The target is an HTH luxR-type domain-containing protein from Nocardiopsaceae. Its site is a patch of helices and loops on which acidic and basic side chains lie close together, and the binder is a nanobody.

Target sequence: MRHFATHGERNGVKQHNGAGNSDSAAEISPEEAGLNDRERDVLRLLGAGYTNRQIARELHLAEPTVKKYLSRAMRKIDQPDRLRAGLYAYRHLIGG

Starting nanobody: QVQLVESGGGLVQPGGSLRLSCAASGITFEYVSMGWYRQAPGKQRELVARSWEDGELNYADSVKGRFTISRDNDKSTVYLQMNSLKPEDTAVYYCNIKTRDPSTGRYSRSWGQGTQVTVSS

Predicted starting complex, target first:
Amino acid sequence: MRHFATHGERNGVKQHNGAGNSDSAAEISPEEAGLNDRERDVLRLLGAGYTNRQIARELHLAEPTVKKYLSRAMRKIDQPDRLRAGLYAYRHLIGG
Amino acid sequence: QVQLVESGGGLVQPGGSLRLSCAASGITFEYVSMGWYRQAPGKQRELVARSWEDGELNYADSVKGRFTISRDNDKSTVYLQMNSLKPEDTAVYYCNIKTRDPSTGRYSRSWGQGTQVTVSS
């Protein structure tokens, strides 16, 4: 057996395991998710720790509008809650 | 296990039309969306069209006005009508379904094997 580690087999796109959502190789990318620019902006600020009120102020939007963009973005990126969406944004949108 | 079977791909001349279909079986969790993605050689897979459970539709800008996504009443089959096809539409087209486990809120995706669409003079 070998040093040549069995690199990731292409089993097609695998369903991401519910435990430990830190594996970005299994996550849908922002491009594949179809995020528009406003959704990216909202997610980026969410990942930076902003509250909805702070996001609304920063982007010059009403809070209900921020909640709507966040909800749409979360279902596009396959993240079930705010915490997971923030982690996704940190992994894919911040620093890059 | 959710399984997806795509059909309807093929070779067509520029300006032509194709209708893709994708039949889903084995859906046990809450339906969230079905849609079509495509991957051309040397490119990343991209969203083409998506239909959400609440009736909202999304299209890539490059296909708006030319492609139409639709579904059967039972939500188990999705179609992509592709009109005014261009060489740039050449790709493998993948059907995708997204479901949600209502007990945990987590999403799952399943992909078809893909069907080739080639637009060539």

All structures and binding changes described here are computational predictions rather than observations. Residues are numbered sequentially along each chain, not by an antibody scheme.

In the starting design, E53, D54 and E56 of CDR2 form salt bridges with target R75, W52 lies against target R75 and K76, and R50 hydrogen-bonds to the backbone of target A33. From CDR3, K98 and R109 pair with target D78, while framework residues Y37 and R45 meet target E32.

With E56->A/R106->N/Y107->Q/R109->L, computed binding goes down sharply from the start. The variant cannot be placed reliably on the target. It gives up the charges that paired with target R75 and D78 and the ring that lay against both, and any of these losses could contribute.

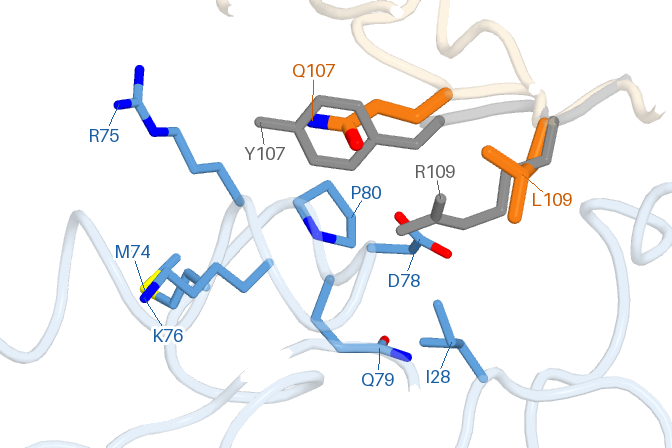
R109->L and Y107->Q on the earlier pose near target R75, K76 and D78, with old side chains gray, new ones orange and target residues blue. Here and below, any dashes link polar atoms that lie close in one sampled model; the text counts only contacts that most of the models share.

Computed binding goes up with R109->H alone, which becomes the running best. This CDR3 arginine touched target I28, bonded to the backbone of target K76 and paired with target D78. In a shifted pose, histidine rests against D78 and hydrogen-bonds to it, suggesting that a compact polar ring can serve here without a salt bridge.

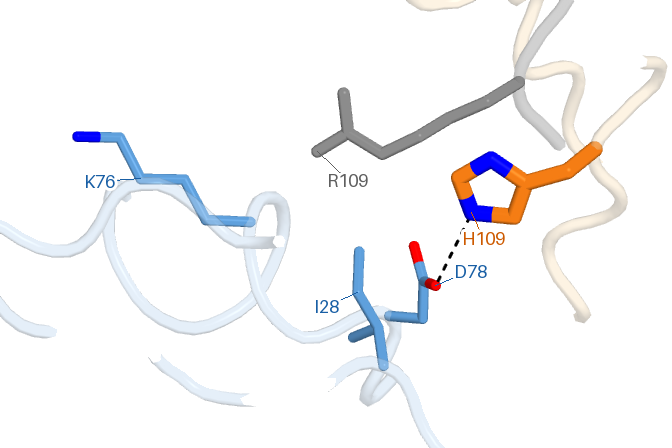
R109->H with target I28, K76 and D78.

Adding E53->D/R106->W/S110->K makes computed binding go up, and all three are carried forward. Where R106 had no stable partner, tryptophan lies against target P80 and R84. The pose moves, bringing binder Y107 onto target Q79 and taking Y37 off target E32. Position 53 only grazes target R75 before and after, and 110 stays free, so the broad indole is the likeliest contributor, though it is not isolated here.

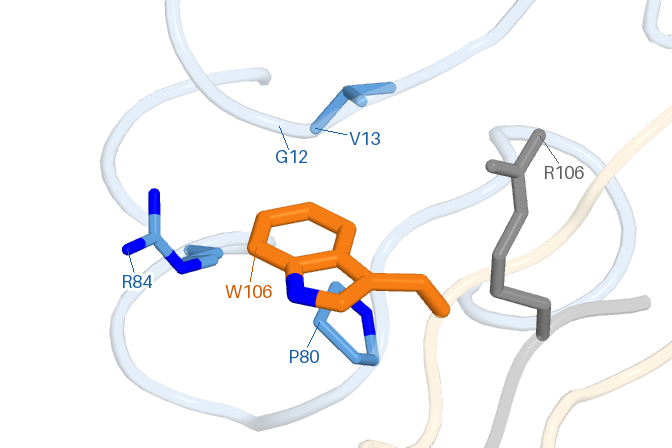
R106->W with target G12, V13, P80 and R84.

After T104->Q in CDR3, computed binding goes down. Threonine brushed target P80, whereas the longer glutamine finds no lasting contact, and binder Y37 returns to target E32 as the pose shifts. So small a local loss does not readily explain the result.

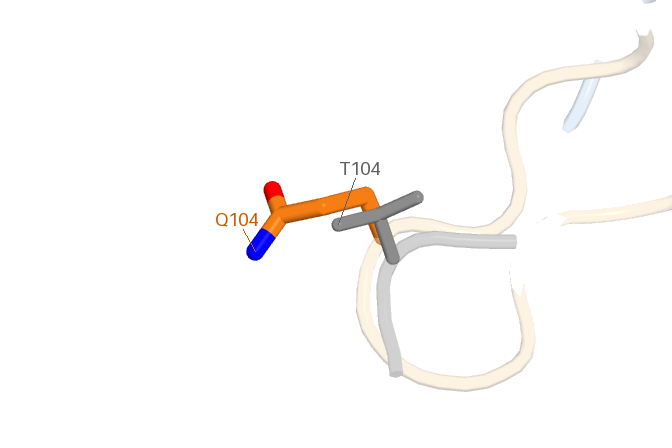
T104->Q, with the old binder laid onto the new pose and no target residue near enough to draw.

Y107->H sends computed binding far down. The CDR3 tyrosine covered target R75, D78 and Q79, but histidine only skims D78, and binder H109 also loses its packing there. The smaller, more polar ring probably cannot supply the surface this patch needs.

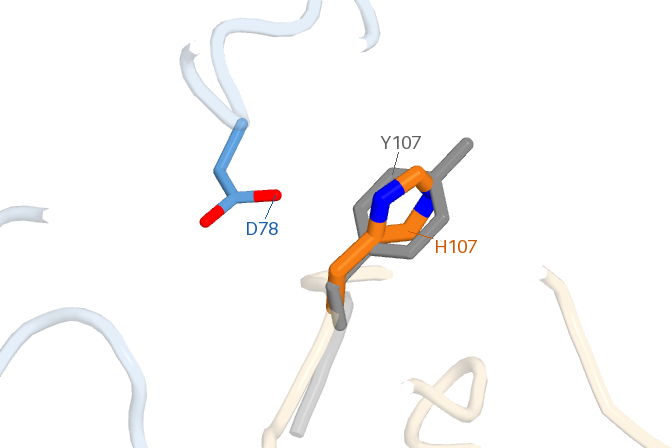
Y107->H beside target D78, with the old binder laid onto the new pose.

With W106->I, computed binding goes down. Isoleucine does not keep the tryptophan's contacts with target P80 and R84. The nanobody resettles, gaining framework contacts at target E32 and G34 but losing packing on target R72 and Q79. Hydrophobicity alone seems insufficient at 106, where the indole's reach and flat face probably matter.

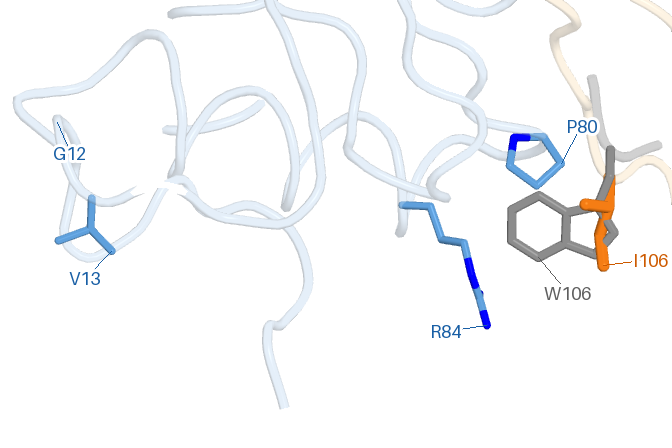
W106->I with target G12, V13, P80 and R84.

For R50->K/D53->S/T104->S, computed binding goes down steeply. No dependable pose emerges. Binder D53 and T104 were marginal to the interface, so suspicion falls on R50, whose bond to the backbone of target A33 a shorter lysine may not reproduce. The variant does not separate these effects.

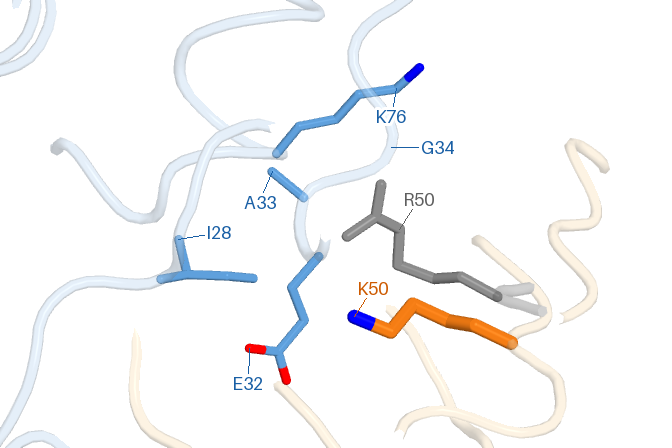
R50->K with target E32, A33, G34 and K76.

The variant N58->D/W106->H/H109->G takes computed binding a long way down. Position 58 remains at the fringe of target K76, but H106 lets go of target P80 and R84, and glycine has no side chain to offer target D78. Losing these CDR3 contacts plausibly outweighs a new hydrogen bond from binder Y37 to the backbone of target E32.

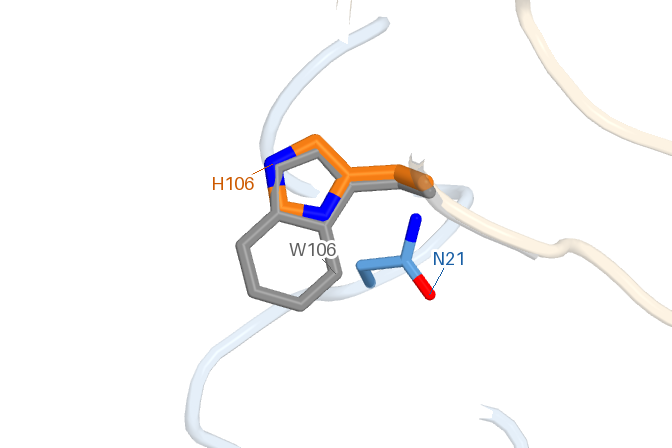
W106->H near target N21, with the old binder laid onto the new pose.

With D54->W/S103->V/Y107->F/K110->S, computed binding goes up, and this variant becomes the running best. In CDR2, W54 trades a salt bridge with target R75 for packing across target R72, R75 and K76, whose long side chains suit an aromatic face. F107 keeps the tyrosine's contacts, so the hydroxyl appears dispensable, and positions 103 and 110 have no stable partner.

As the pose adjusts, binder E30 pairs with target R75, binder V32 packs against it, and R50 gains a bond to the backbone of target E32, while E56 leaves target R72. The gain cannot be assigned to any one substitution.

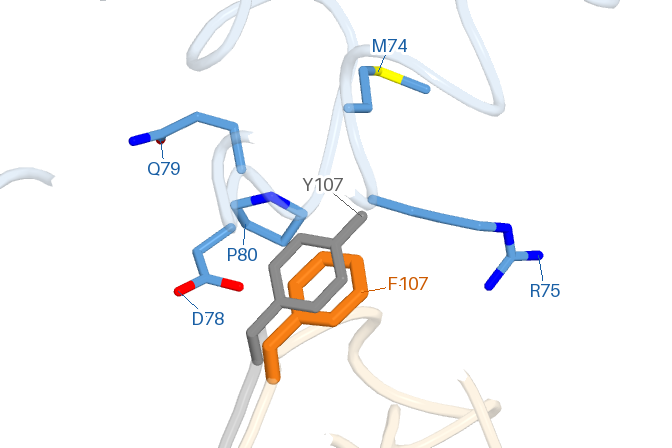
Y107->F among target R75, D78 and Q79, with the old binder laid onto the new pose.

Computed binding goes down with E30->D in CDR1. Glutamate formed a salt bridge with target R75, whereas aspartate holds no steady contact. The charge is the same but the side chain is a methylene shorter, which points to reach as the limitation.

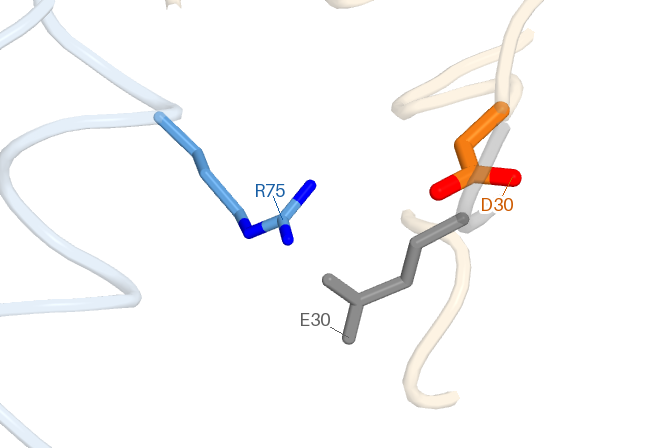
E30->D with target R75.

W52->Q/W54->R/F107->K drives computed binding down sharply. The variant has no trustworthy pose. Aromatic rings that covered target R72, R75, K76, D78 and Q79 all become flexible polar chains, and the new positive charges may be repelled by the basic members of that group.

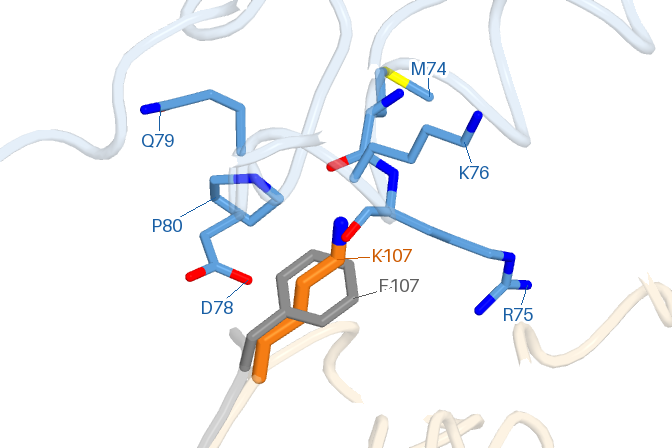
F107->K on the earlier pose, near target R75, K76, D78 and Q79.

Under R50->K/G105->R/F107->I, computed binding goes down by a wide margin. K50 loses the arginine's bonds to the backbone of target E32 and A33, I107 retains only target D78, and binder W54 slips off target R75. New packing of R105 on target P80 and R100 on target R75 apparently cannot compensate.

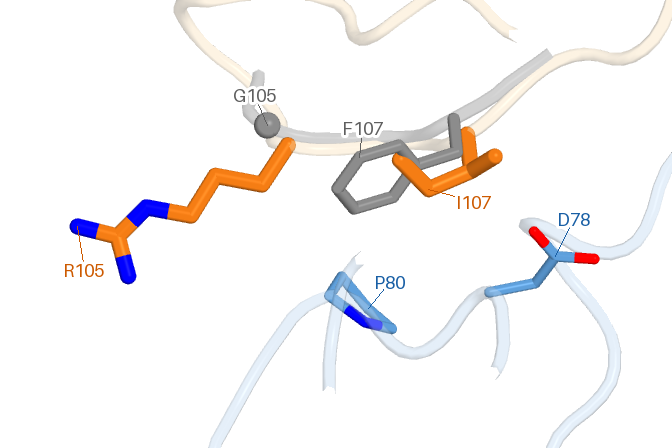
F107->I and G105->R near target D78 and P80, with the old binder laid onto the new pose.

When W54->D/R100->M/W106->T/H109->R is introduced, computed binding goes far down. Its placement on the target is uncertain. Methionine removes a positive charge close to target R75, which ought to help, but the tryptophans at 54 and 106 and the histidine on target D78 are lost with it. Losing so much ring packing is a plausible cause.

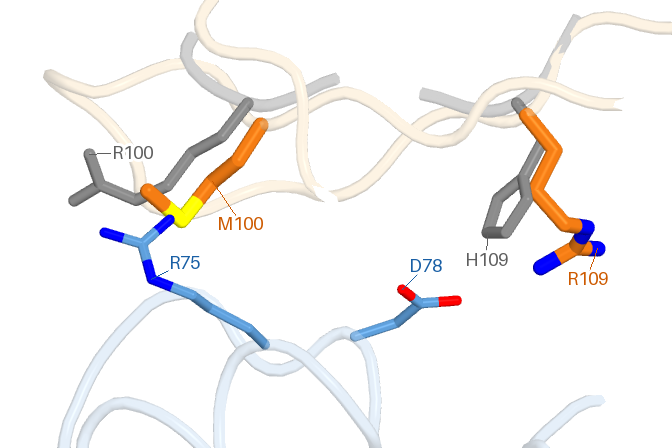
H109->R and R100->M on the earlier pose, with target R75 and D78.

R50->Y/E56->T/T104->D/F107->L also brings computed binding down steeply. Without a reliable pose, only the former contacts offer clues. The variant replaces the arginine bonded to the target backbone, the acid paired with target K76 and the ring over target R75, D78 and Q79, so the blame cannot be apportioned.

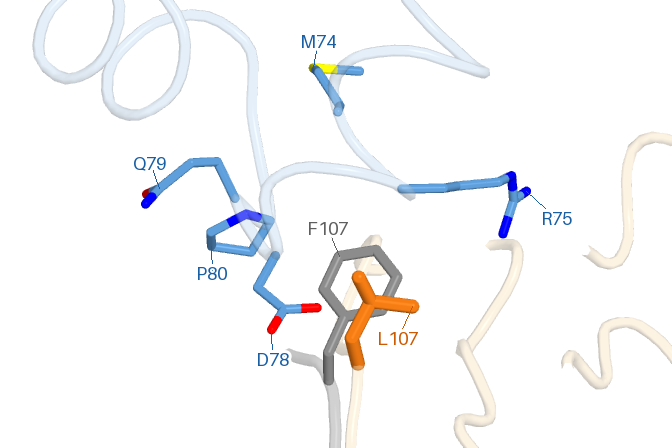
F107->L on the earlier pose, near target R75, D78 and Q79.

With R50->N alone, computed binding goes down. The hydrogen bonds to the backbone of target E32 and A33 disappear, and asparagine finds no replacement in the shifted pose. Arginine's length and its guanidinium group, a good donor to backbone carbonyls, probably account for its value here.

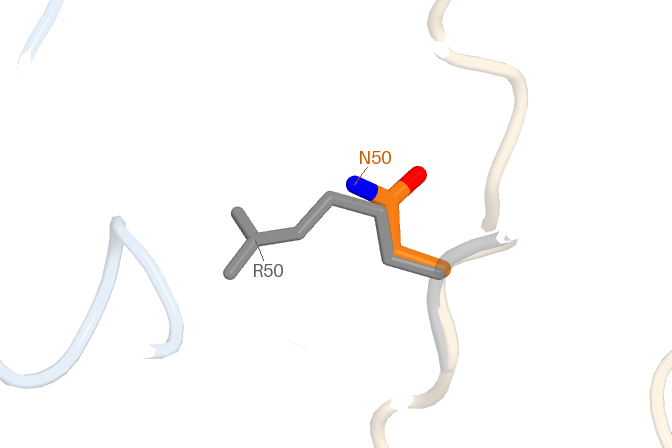
R50->N, with the old binder laid onto the new pose and no target residue near enough to draw.

For R50->Q/R100->D/W106->D/H109->R, computed binding stays about level, and the running best is retained. Q50 loses the backbone bonds, and D106 touches target D81 instead of P80 and R84. Meanwhile D100 turns a like-charge encounter with target R75 into a salt bridge, and R109 pairs with target D78. In the new pose, binder D53 takes over from E30 and V32 at target R75, and the framework reaches target A26 and I28. Gains and losses seem to cancel.

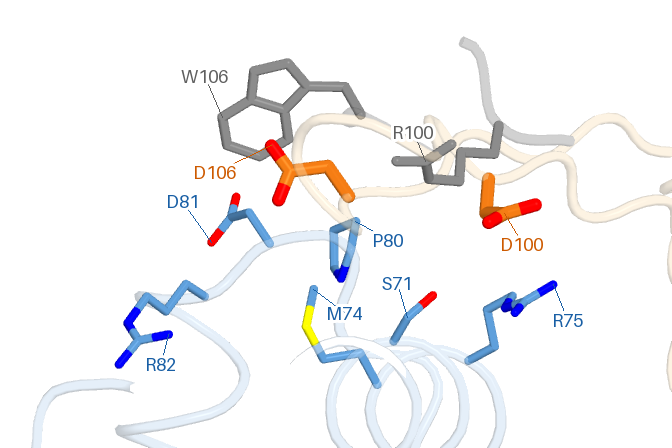
W106->D and R100->D near target R75, P80 and D81, with the old binder laid onto the new pose.

Following V32->T/E56->T/K98->M/F107->N, computed binding goes down heavily. No pose can be assigned with confidence. Methionine cannot reproduce the salt bridge from K98 to target D78 or its bonds to the backbone of target R75 and K76. The other substitutions remove an acid paired with target K76 and make the packing surface at target R75 more polar, so several losses probably combine.

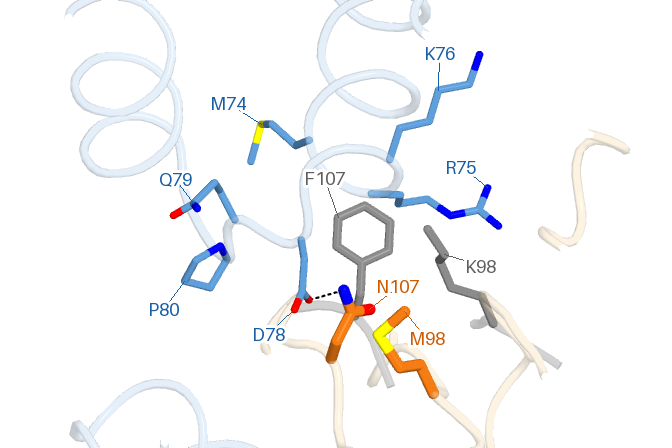
F107->N and K98->M with target R75, K76, D78 and Q79.

The best design overall carries E53->D/D54->W/S103->V/R106->W/Y107->F/R109->H relative to the start, position 110 having returned to serine. Its computed binding is far above that of the starting nanobody, and its interface is predicted with confidence.

Final sequence: QVQLVESGGGLVQPGGSLRLSCAASGITFEYVSMGWYRQAPGKQRELVARSWDWGELNYADSVKGRFTISRDNDKSTVYLQMNSLKPEDTAVYYCNIKTRDPVTGWFSHSWGQGTQVTVSS

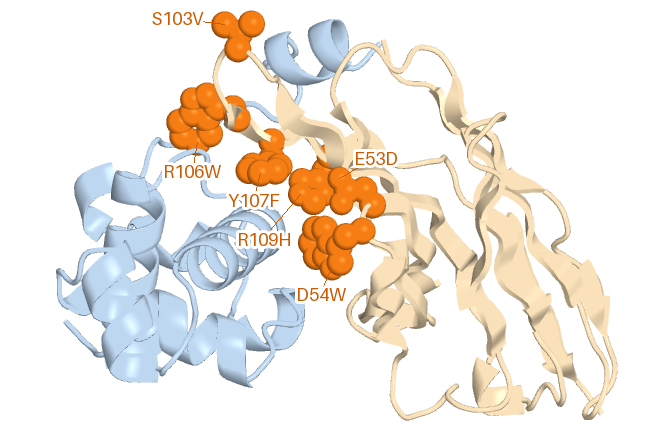
The whole final complex, with the target pale blue, the binder pale orange and side chains that differ from the start as orange spheres.

The predictions favor a binder that covers this charged site with aromatic rings: W52 and W54 along the target helix bearing R72, R75 and K76, W106 against target P80 and R84, and phenylalanine or tyrosine at 107 over target R75, D78 and Q79. Around these, they favor polar side chains of the proper reach, namely glutamate at 30 for target R75, arginine at 50 for the backbone of target E32 and A33, and histidine at 109 for target D78. Single substitutions support the choices at 30, 50, 106, 107 and 109. The case for W52 and W54, and for the salt bridges from K98 to target D78 and E56 to target K76, rests on modelled contacts and combined substitutions.

The changes to avoid are shortening binder residues 30 or 50 on their own, putting glutamine at 104 or isoleucine at 106, and giving up the six-membered ring at 107, which accompanies a large fall in computed binding every time. R50 and W106 can be lost without a net predicted cost in one variant that gains other contacts, including an acid at 100 paired with target R75, so their value appears to depend on the rest of the interface.